The target was a lysophospholipase L1-like esterase from Bacteroidota, or possibly one domain of it.

Target sequence: MNKGEKNKRRAFIRTLGLGTLGALAAPYAFSLPAKPVKRDGAPKIILFQGDSITDGGRSYNKDWNHIMGQSFPYLISSRLWFDHIDQQLMFYNRGISGNTVKNLLDRWQPDALDLKPDILSILVGVNDVFAVIKNNNPTTVEEFKLNYEQLIIKTTTALPDVKLVICEPFILPVGQVKENPDRWQQEITPRQAIVKALAKQYNAVFVPLQHVFTDATQKAPADYWIWDGVHPMPAGHELIARQWIKVVKKELGFPR

Starting minibinder sequence: MSPRDLLSMYMFEFFFFKQQGDRAEAREAARKFREVARDNPDAYEEFKGRMPPANLELLDAALR

Co-folded model of the target and the binder:
């Protein structure tokens, strides 16, 4: 190696390091997938909304590496980005741990409608059940229905072309659910029925999940799939991701 | 309930009550979490290895 080439490389590295201290934007020069002109009728923006199951510990500070969380939105986005590089897909996760349907309603404008998704996926309801279990400002089954219906109407009014994907809330008898399984079942069953009925009423895609988890217990104990009766283990998130992709492909033809 | 299940339950309760604005119940869940963790160090270390450190920081902030 000649001396001149080695010196040029050293100077470049030192200059870049010193000259770019305030311009660390170079790592940020790589961008999200290109922002092409949105094609007519082709979904480009997918938003995941819900609670802790969706949240997955995602970054709220725009840490690019962690914006999807350790949850089924990450598994879906990773797979669809890998398999469909030419569709220019954009994914957002806006799940918030602890959210009920009313919590979603209260933040819907900035956290859902302003994002203008082409596909809006909602997984929520287990915290509405938990609110009843803990007697902490619970809503009745009828109030749950009205709140969820209001959420849907607000969405379709503001975004008339949006494709709604409405996911069934689920439990397994692990941890606190196992402590009082009949009580949990009593509260979740009518709410599951409401979510399914509202999806049908508003021509949304319904993603059934309870039977997916129940059937999985034939292959492994319930705590392999769900940690505490509510929150999935990594394999449980994979069950959700597979079911979501299958159902959405069948019902919407997405991804193409 | 095992110590692992209690740690999981109290962490879940903490975030639920915090999000609902119920500071008293969130603090009580955090207090109970730390009681179980103190009394069961092996279960706590296993639990801690499975979650973001930020969750523990938020939980501890509620105890101040």
């Amino acid at each position: 190696m000649n001396k001149g080439e080695k010196n040029k490389r050293r100077a470049f590295i030192r200059t870049l390091g010193l000259g770019t201290l305030g311009a660390l934007a170079a790592p940020y020069a790589f961008s999200l997938p290109a922002k092409p002109v949105k094609r007519d009728g082709a979904p480009k923006i997918i938003l995941f909304q819900g609670d802790s199951i969706t949240d997955g510990g995602r970054s709220y500070n725009k840490d690019w590496n962690h914006i999807m969380g350790q949850s089924f939105p990450y598994l879906i986005s990773s797979r669809l980005w890998f398999d469909h590089i030419d569709q220019q897909l954009m994914f957002y996760n806006r799940g918030i741990s602890g959210n009920t349907v009313k919590n979603l309603l209260d933040r819907w404008q900035p956290d859902a409608l302003d994002l203008k998704p082409d596909i809006l996926s909602i997984l929520v309801g287990v915290n509405d059940v938990f609110a009843v279990i803990k007697n902490n400002n619970p809503t009745t089954v009828e109030e749950f229905k009205l709140n969820y219906e209001q959420l849907i109407i607000k969405t379709t009014t503001a975004l008339p072309d949006v494709k709604l994907v409405i996911c069934e809330p689920f439990i397994l008898p692990v941890g606190q659910v196992k402590e009082n399984p009949d009580r949990w079942q009593q509260e979740i069953t009518p709410r599951q029925a409401i979510v399914k009925a509202l999806a049908k009423q508003y021509n949304a895609v319904f993603v059934p999940l309870q039977h997916v988890f129940t059937d999985a217990t034939q292959k492994a104990p319930a705590d392999y799939w769900i940690w505490d009766g509510v929150h999935p283990m990594p394999a449980g998130h994979e069950l959700i991701a597979r079911q979501w992709i299958k159902v959405v492909k069948k019902e919407l033809g997405f991804p193409r | 309930m095992s110590p692992r299940d209690l740690l999981s339950m109290y962490m879940f309760e903490f975030f639920f009550f915090k999000q609902q604005g119920d500071r008293a119940e969130a603090r009580e869940a955090a207090r109970k979490f730390r009681e179980v963790a103190r009394d069961n160090p092996d279960a706590y270390e296993e639990f801690k290895g499975r979650m973001p450190p930020a969750n523990l920081e938020l939980l501890d902030a509620a105890l101040r």

All structures and effects on binding described here were predicted by computer, and none was measured.

## Round 1: P52Y

The first mutation, P52Y, replaced a binder loop proline that had no lasting contact with the target. It was predicted to be tolerated, with little net effect, and the starting design remained the template. The tyrosine lay against target G56, G57 and Q70 and hydrogen-bonded to the Q70 backbone, but these additions brought no clear benefit on their own.

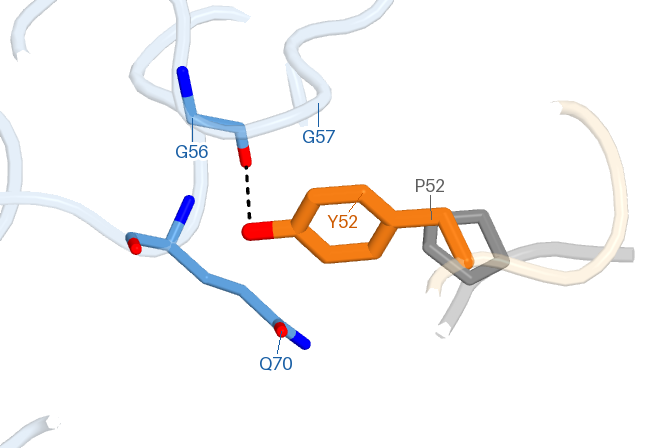
P52Y is shown near target G56, G57 and Q70, with the old side chain in gray, the new one in orange and target residues in blue. Here and below, any dashes link polar atoms that lie close in one sampled model; the text counts only contacts that most of the models share.

## Round 2: Q19L

Q19, in the binder's first helix, rested against target I96 and G98. Q19L was predicted to be severely damaging and was discarded. The complex could no longer be modelled reliably, so the new contacts were unknown. A branched leucine may have fitted poorly against this target loop, where glycine leaves the backbone exposed.

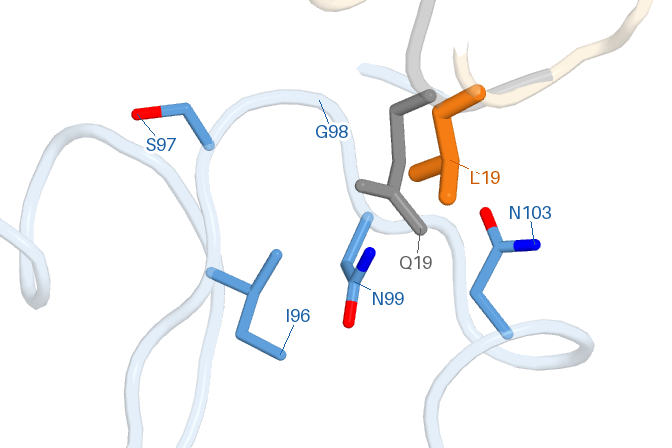
Q19L is shown beside the target's I96–N99 loop and N103.

## Round 3: Q20N

Q20N shortened the neighboring binder glutamine, which hydrogen-bonded to target N103 and the backbone of G98. Predicted affinity fell, and the template was unchanged. No dependable binding geometry emerged. Asparagine offers the same amide with one less methylene, so reach probably mattered here.

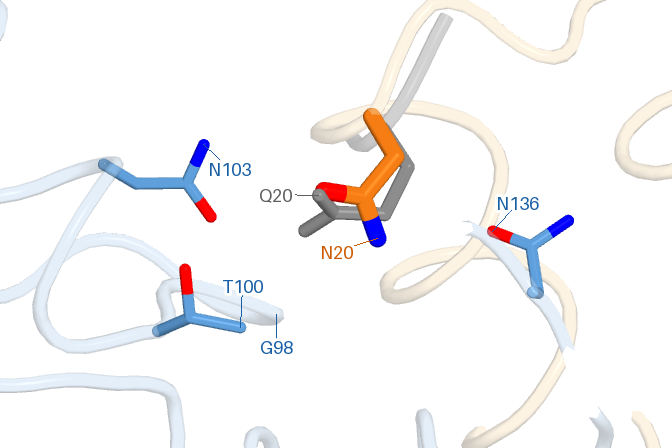
Q20N is shown with target G98, T100, N103 and N136.

## Round 4: M1N and Q20L

M1N changed the binder's terminal methionine, which touched target G175, Q176 and E179, while Q20L removed the amide bonded to G98 and N103. The pair was computed to be highly unfavorable and was dropped. The binder's placement became uncertain. Leucine could not have supplied the glutamine's hydrogen bonds, although either mutation might have caused the decline.

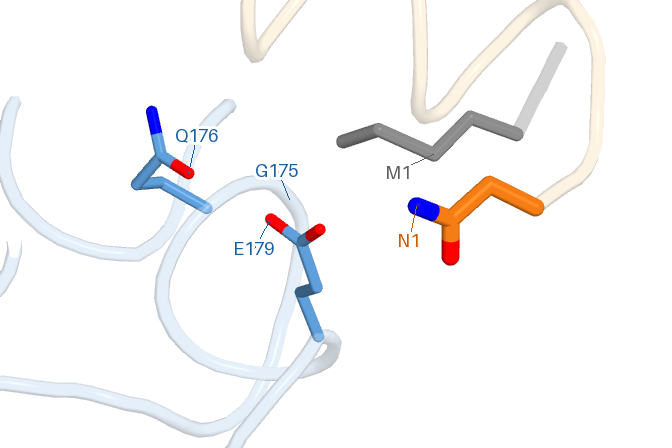
M1N is shown with target G175, Q176 and E179.

## Round 5: R4E and D22L

R4 in the first helix leaned on target W227, and D22 in a binder loop hydrogen-bonded to target N136. With R4E and D22L, the modelled interface deteriorated sharply, and neither was kept. No trustworthy arrangement was found. Reversing a charge beside an aromatic ring and removing a polar partner for N136 were both plausible, untested explanations.

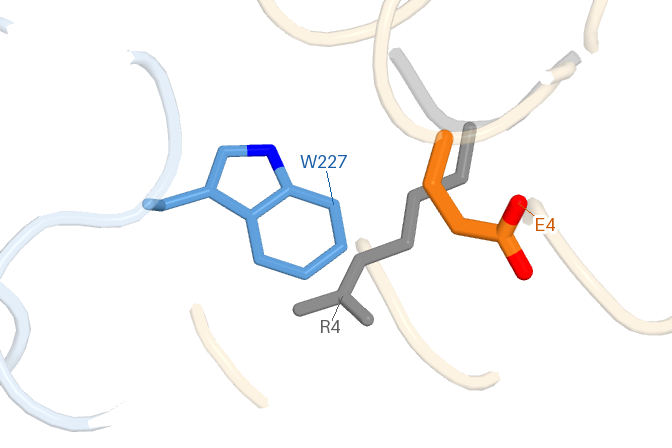
R4E is shown next to target W227.

## Round 6: Q19Y

Q19Y put an aromatic ring in place of the binder glutamine that met target I96 and G98. The variant was a far poorer predicted binder and was set aside. As with leucine, its position on the target was unresolved, suggesting that the site had little room for bulk near the helix.

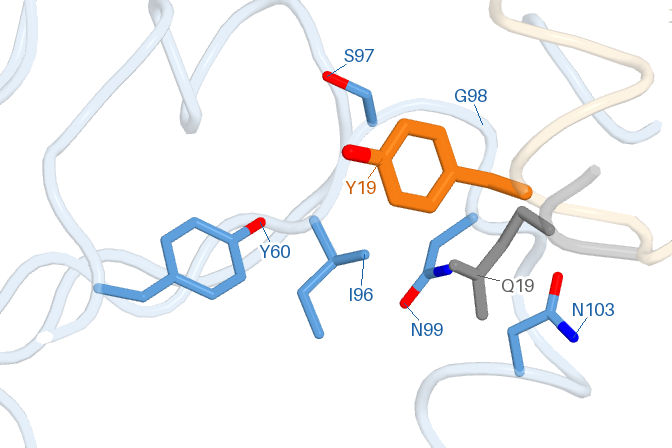
Q19Y is shown with target Y60, I96–N99 and N103.

## Round 7: Q19A and P52Y

Q19A trimmed the side chain facing target I96 and G98 to a methyl group, and P52Y again replaced the loop proline that lacked a steady partner. Predicted affinity rose greatly, and this double mutant became the template.

A19 sat against G98, and its backbone hydrogen-bonded to target N103. Y52 made the same contacts as in round 1. Elsewhere, binder M1, M9 and F17 lost touch with target G175, Q176 and K134, respectively. Since P52Y alone had been neutral, the gain appeared to require Q19A, perhaps because alanine let the helix settle closer. Whether it also required the tyrosine was not tested.

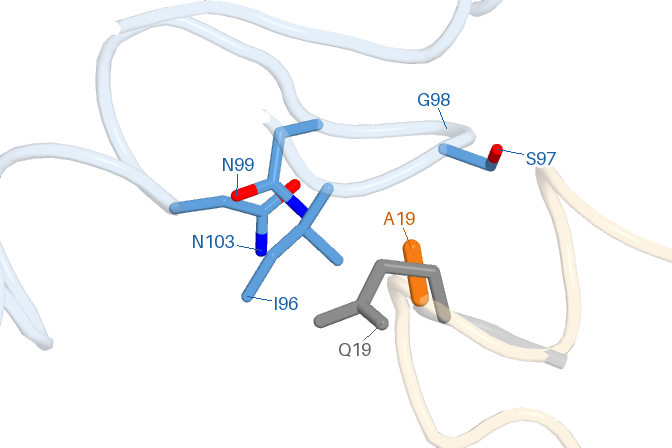
Q19A is shown beside target I96–N99 and N103.

## Round 8: E13D and Q20N

E13D and Q20N shortened two side chains of the first helix. E13 had contacted target F130 and K134, forming a salt bridge with the lysine, and Q20 had bonded to G98 and N103. The combination was predicted to be strongly damaging and was rejected. D13 kept the salt bridge but lost the nonpolar contacts, while N20 bonded only to N103. Both seemed too short, though Q20N had already been unfavorable alone and the share due to E13D was unclear.

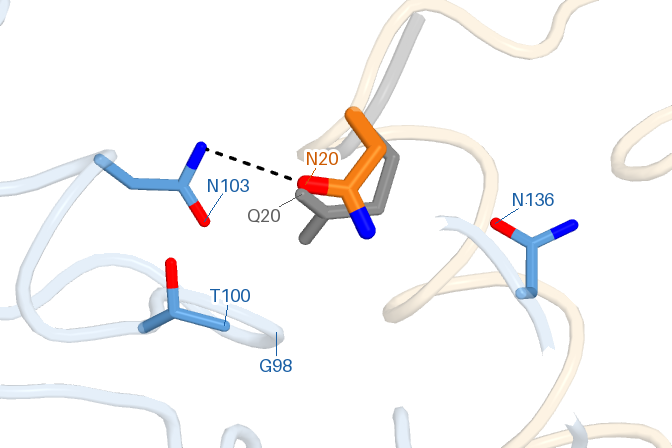
Q20N is shown among target G98, T100, N103 and N136.

## Round 9: R50L

R50, in the binder's third helix, only grazed target W227. R50L left predicted affinity essentially unchanged and was not adopted. Leucine nestled against both W227 and M233, a reasonable match for these hydrophobic side chains. However, binder F16 lost contact with target N127, which may have offset any gain.

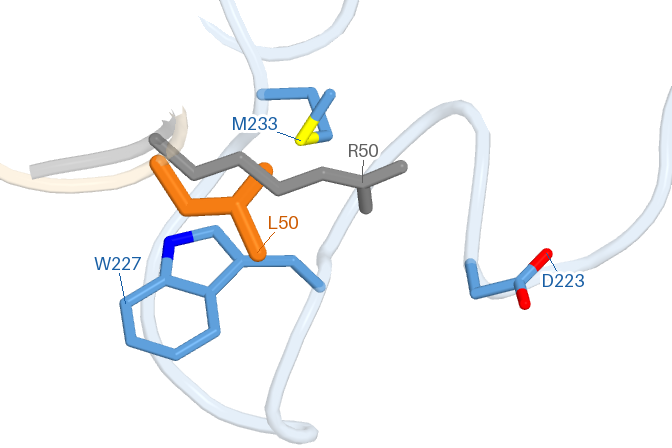
R50L is shown with target D223, W227 and M233.

## Round 10: E13W

E13W exchanged the binder glutamate that touched target F130 and paired with K134 for a large aromatic residue. It was predicted to be tolerated, without an advantage, so the template stood. Tryptophan still lay against F130 and K134 and added a hydrogen bond to Q176, while binder M1 and M9 regained G175 and Q176. The salt bridge thus seemed replaceable when other contacts compensated.

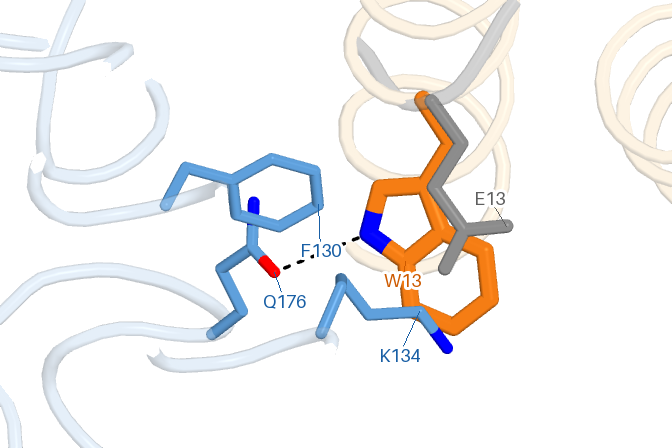
E13W is shown with target F130, K134 and Q176.

## Round 11: A19R and F47Y

A19R enlarged the alanine lying at target G98 and N103, and F47Y added a hydroxyl to a third-helix ring that touched target W227. The result was a much poorer predicted binder and was not retained. Y47 still met W227. R19 spread over S97, G98, N99 and N103 but brought its positive charge close to target R107. Binder M9 gained contact with Q176 as F12 lost it. Crowding and repulsion at position 19 were plausible causes, although F47Y could not be excluded.

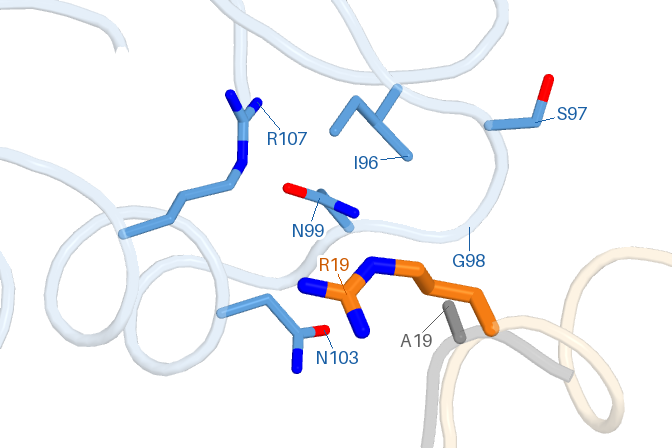
A19R is shown with target I96–N99, N103 and R107.

## Round 12: E13Y and Y52H

E13Y replaced the binder's partner for target F130 and K134, while Y52H changed the ring covering G56, G57 and Q70. Together they were computed to be unfavorable, and the template was kept. Y13 touched F130 and K134 without a salt bridge, and H52 engaged only G57, including a hydrogen bond to its backbone. Binder R4 also lost a bond to the W227 backbone, and D5 left G175. These scattered losses probably added up, with neither mutation singled out.

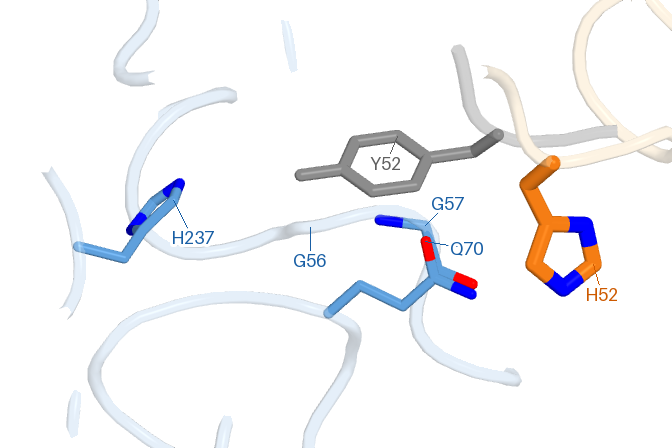
Y52H is shown with target G56, G57, Q70 and H237.

## Round 13: F12T

F12, midway along the first helix, had been modelled against target F130, Q176, V230 and H231. F12T was predicted to be advantageous and entered the template.

Threonine kept contact with F130 and hydrogen-bonded to Q176. Binder S8 also bonded to Q176 and met D228, and F16 reached T100. In exchange, E13 no longer lay against K134, F16 left N127, and Q20 lost its bond to G98. A small hydroxyl-bearing residue may have suited this partly polar site better than a phenyl ring, allowing the helix to reseat.

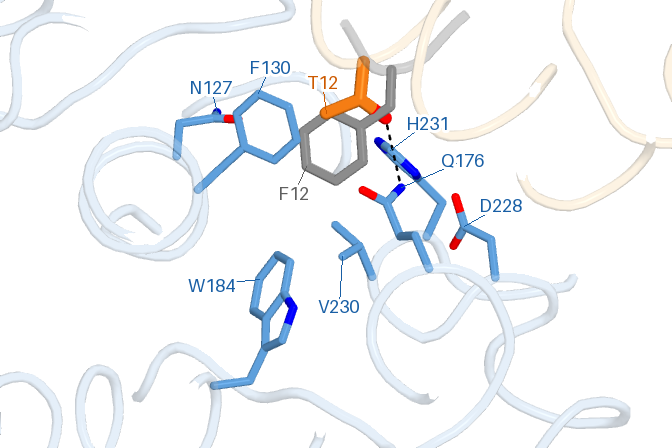
F12T is shown among target N127, F130, Q176, W184, D228, V230 and H231.

## Round 14: D5L

D5L made a hydrophobic residue of the first-helix aspartate that touched target G175. The modelled interface deteriorated, and the aspartate stayed. Leucine reached G175, Q176 and E179, and binder M9 and E13 regained contact with Q176 and K134. However, S8 parted from D228 and F16 from T100. Leucine may have shifted the helix unhelpfully while offering little to its polar neighbors.

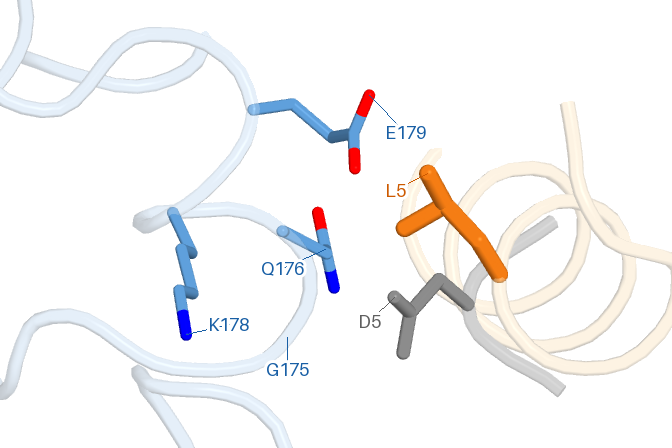
D5L is shown with target G175, Q176, K178 and E179.

## Round 15: A19N and Y52M

A19N added an amide where the binder's alanine met target G98 and N103, and Y52M removed the ring at G56, G57 and Q70. Predicted affinity fell steeply, and both were abandoned. The binding mode was too uncertain to assign contacts. The result fitted a preference for a small residue at position 19, but losing the tyrosine could also have contributed.

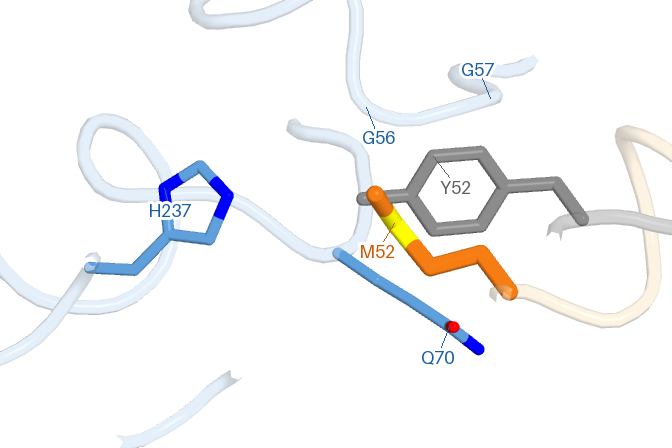
Y52M is shown with target G56, G57, Q70 and H237.

## Round 16: R50V

In the current template, binder R50 rested on target W227. R50V yielded a better predicted binder and was carried forward.

Valine contacted both W227 and M233. Binder R4 gained a salt bridge to target D223, M9 met Q176 and T12 met H231, while S8 lost its contact with W227 and its hydrogen bonds to Q176 and D228. A compact hydrophobic side chain probably suited this patch. Leucine had reached the same partners without benefit, but in an earlier template, so either side-chain shape or background could have made the difference.

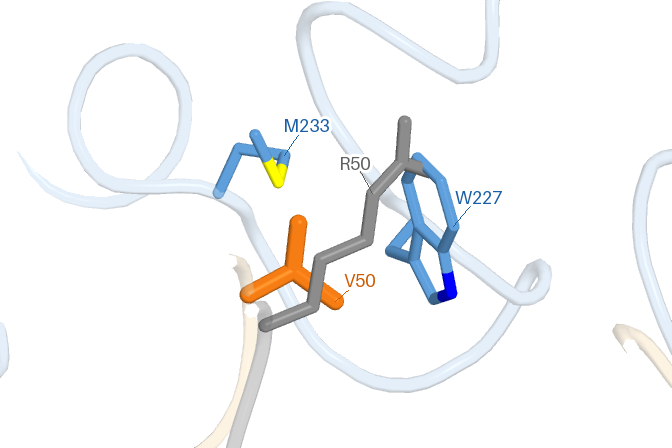
R50V is shown against target W227 and M233.

## Round 17: M1V and A19M

M1V shortened the binder's terminal residue, which touched target E179, and A19M lengthened the one at G98 and N103. The pair was computed to be very unfavorable and was not kept. No credible docking resulted. Enlarging A19 again coincided with a large loss, although the effect of M1V was not separated from it.

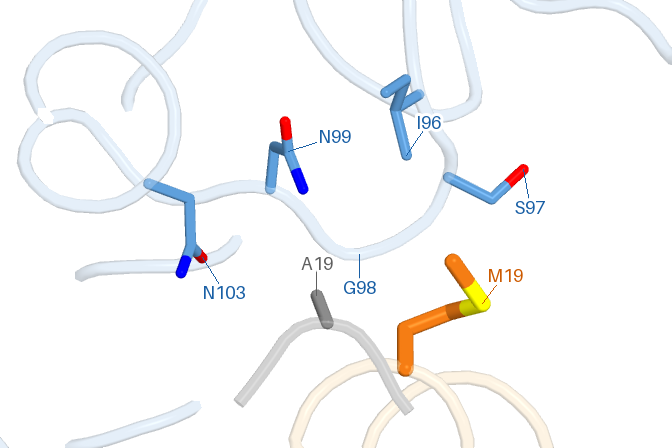
A19M is shown beside target I96–N99 and N103.

## Round 18: R4K

Binder R4 formed a salt bridge with target D223, lay against W227 and hydrogen-bonded to its backbone. The charge-preserving mutation R4K was predicted to be damaging, and arginine was retained. Lysine found no stable partner. S8 recovered its interactions with Q176, W227 and D228, but binder M9, T12 and E46 lost Q176, H231 and W227, respectively. Arginine's flat guanidinium group, able to bond in several directions, apparently provided more than charge.

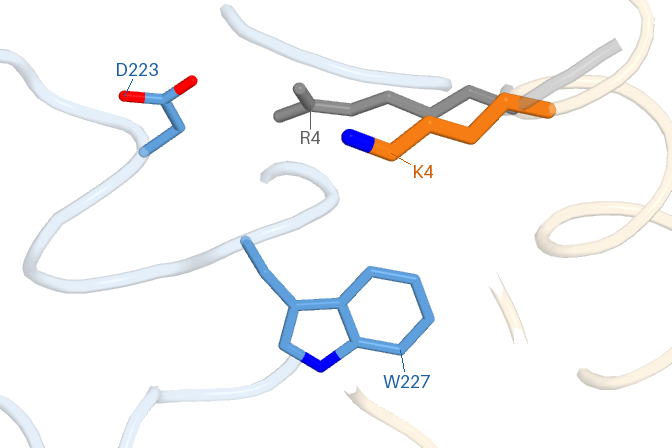
R4K is shown with target D223 and W227.

## The final design

The best design was the template from round 16, carrying F12T, Q19A, R50V and P52Y. It was a far better predicted binder than the start, with a confidently modelled interface.

Final sequence: MSPRDLLSMYMTEFFFFKAQGDRAEAREAARKFREVARDNPDAYEEFKGVMYPANLELLDAALR

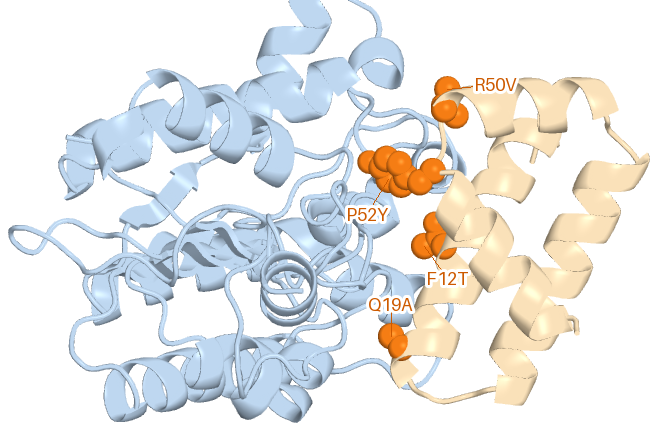
The final complex is shown with the target in pale blue, the binder in pale orange and the side chains that differ from the start as orange spheres.

The predictions favored a first helix with small side chains at two positions: alanine at 19, against target G98 and N103, and threonine at 12, beside F130, Q176 and H231. They favored longer polar residues elsewhere on that helix, namely arginine at 4 for D223 and W227, and glutamine at 20 for N103. Position 13 accepted glutamate or tryptophan against F130 and K134. Binder F15, F16 and F17 contacted S97, F130, A131 and N136 between them, but were never varied.

Beyond that helix, the models favored valine at 50 for W227 and M233. Tyrosine at 52 covered G56, G57 and Q70, although its own contribution remained unproven.

The changes to avoid, according to the predictions, were bulk at 19, shortening at 20, lysine at 4 and leucine at 5. Positive charge near target R107 was also suspect. Added contacts alone did not ensure higher predicted affinity, which seemed to depend more on how the whole helix sat against the target.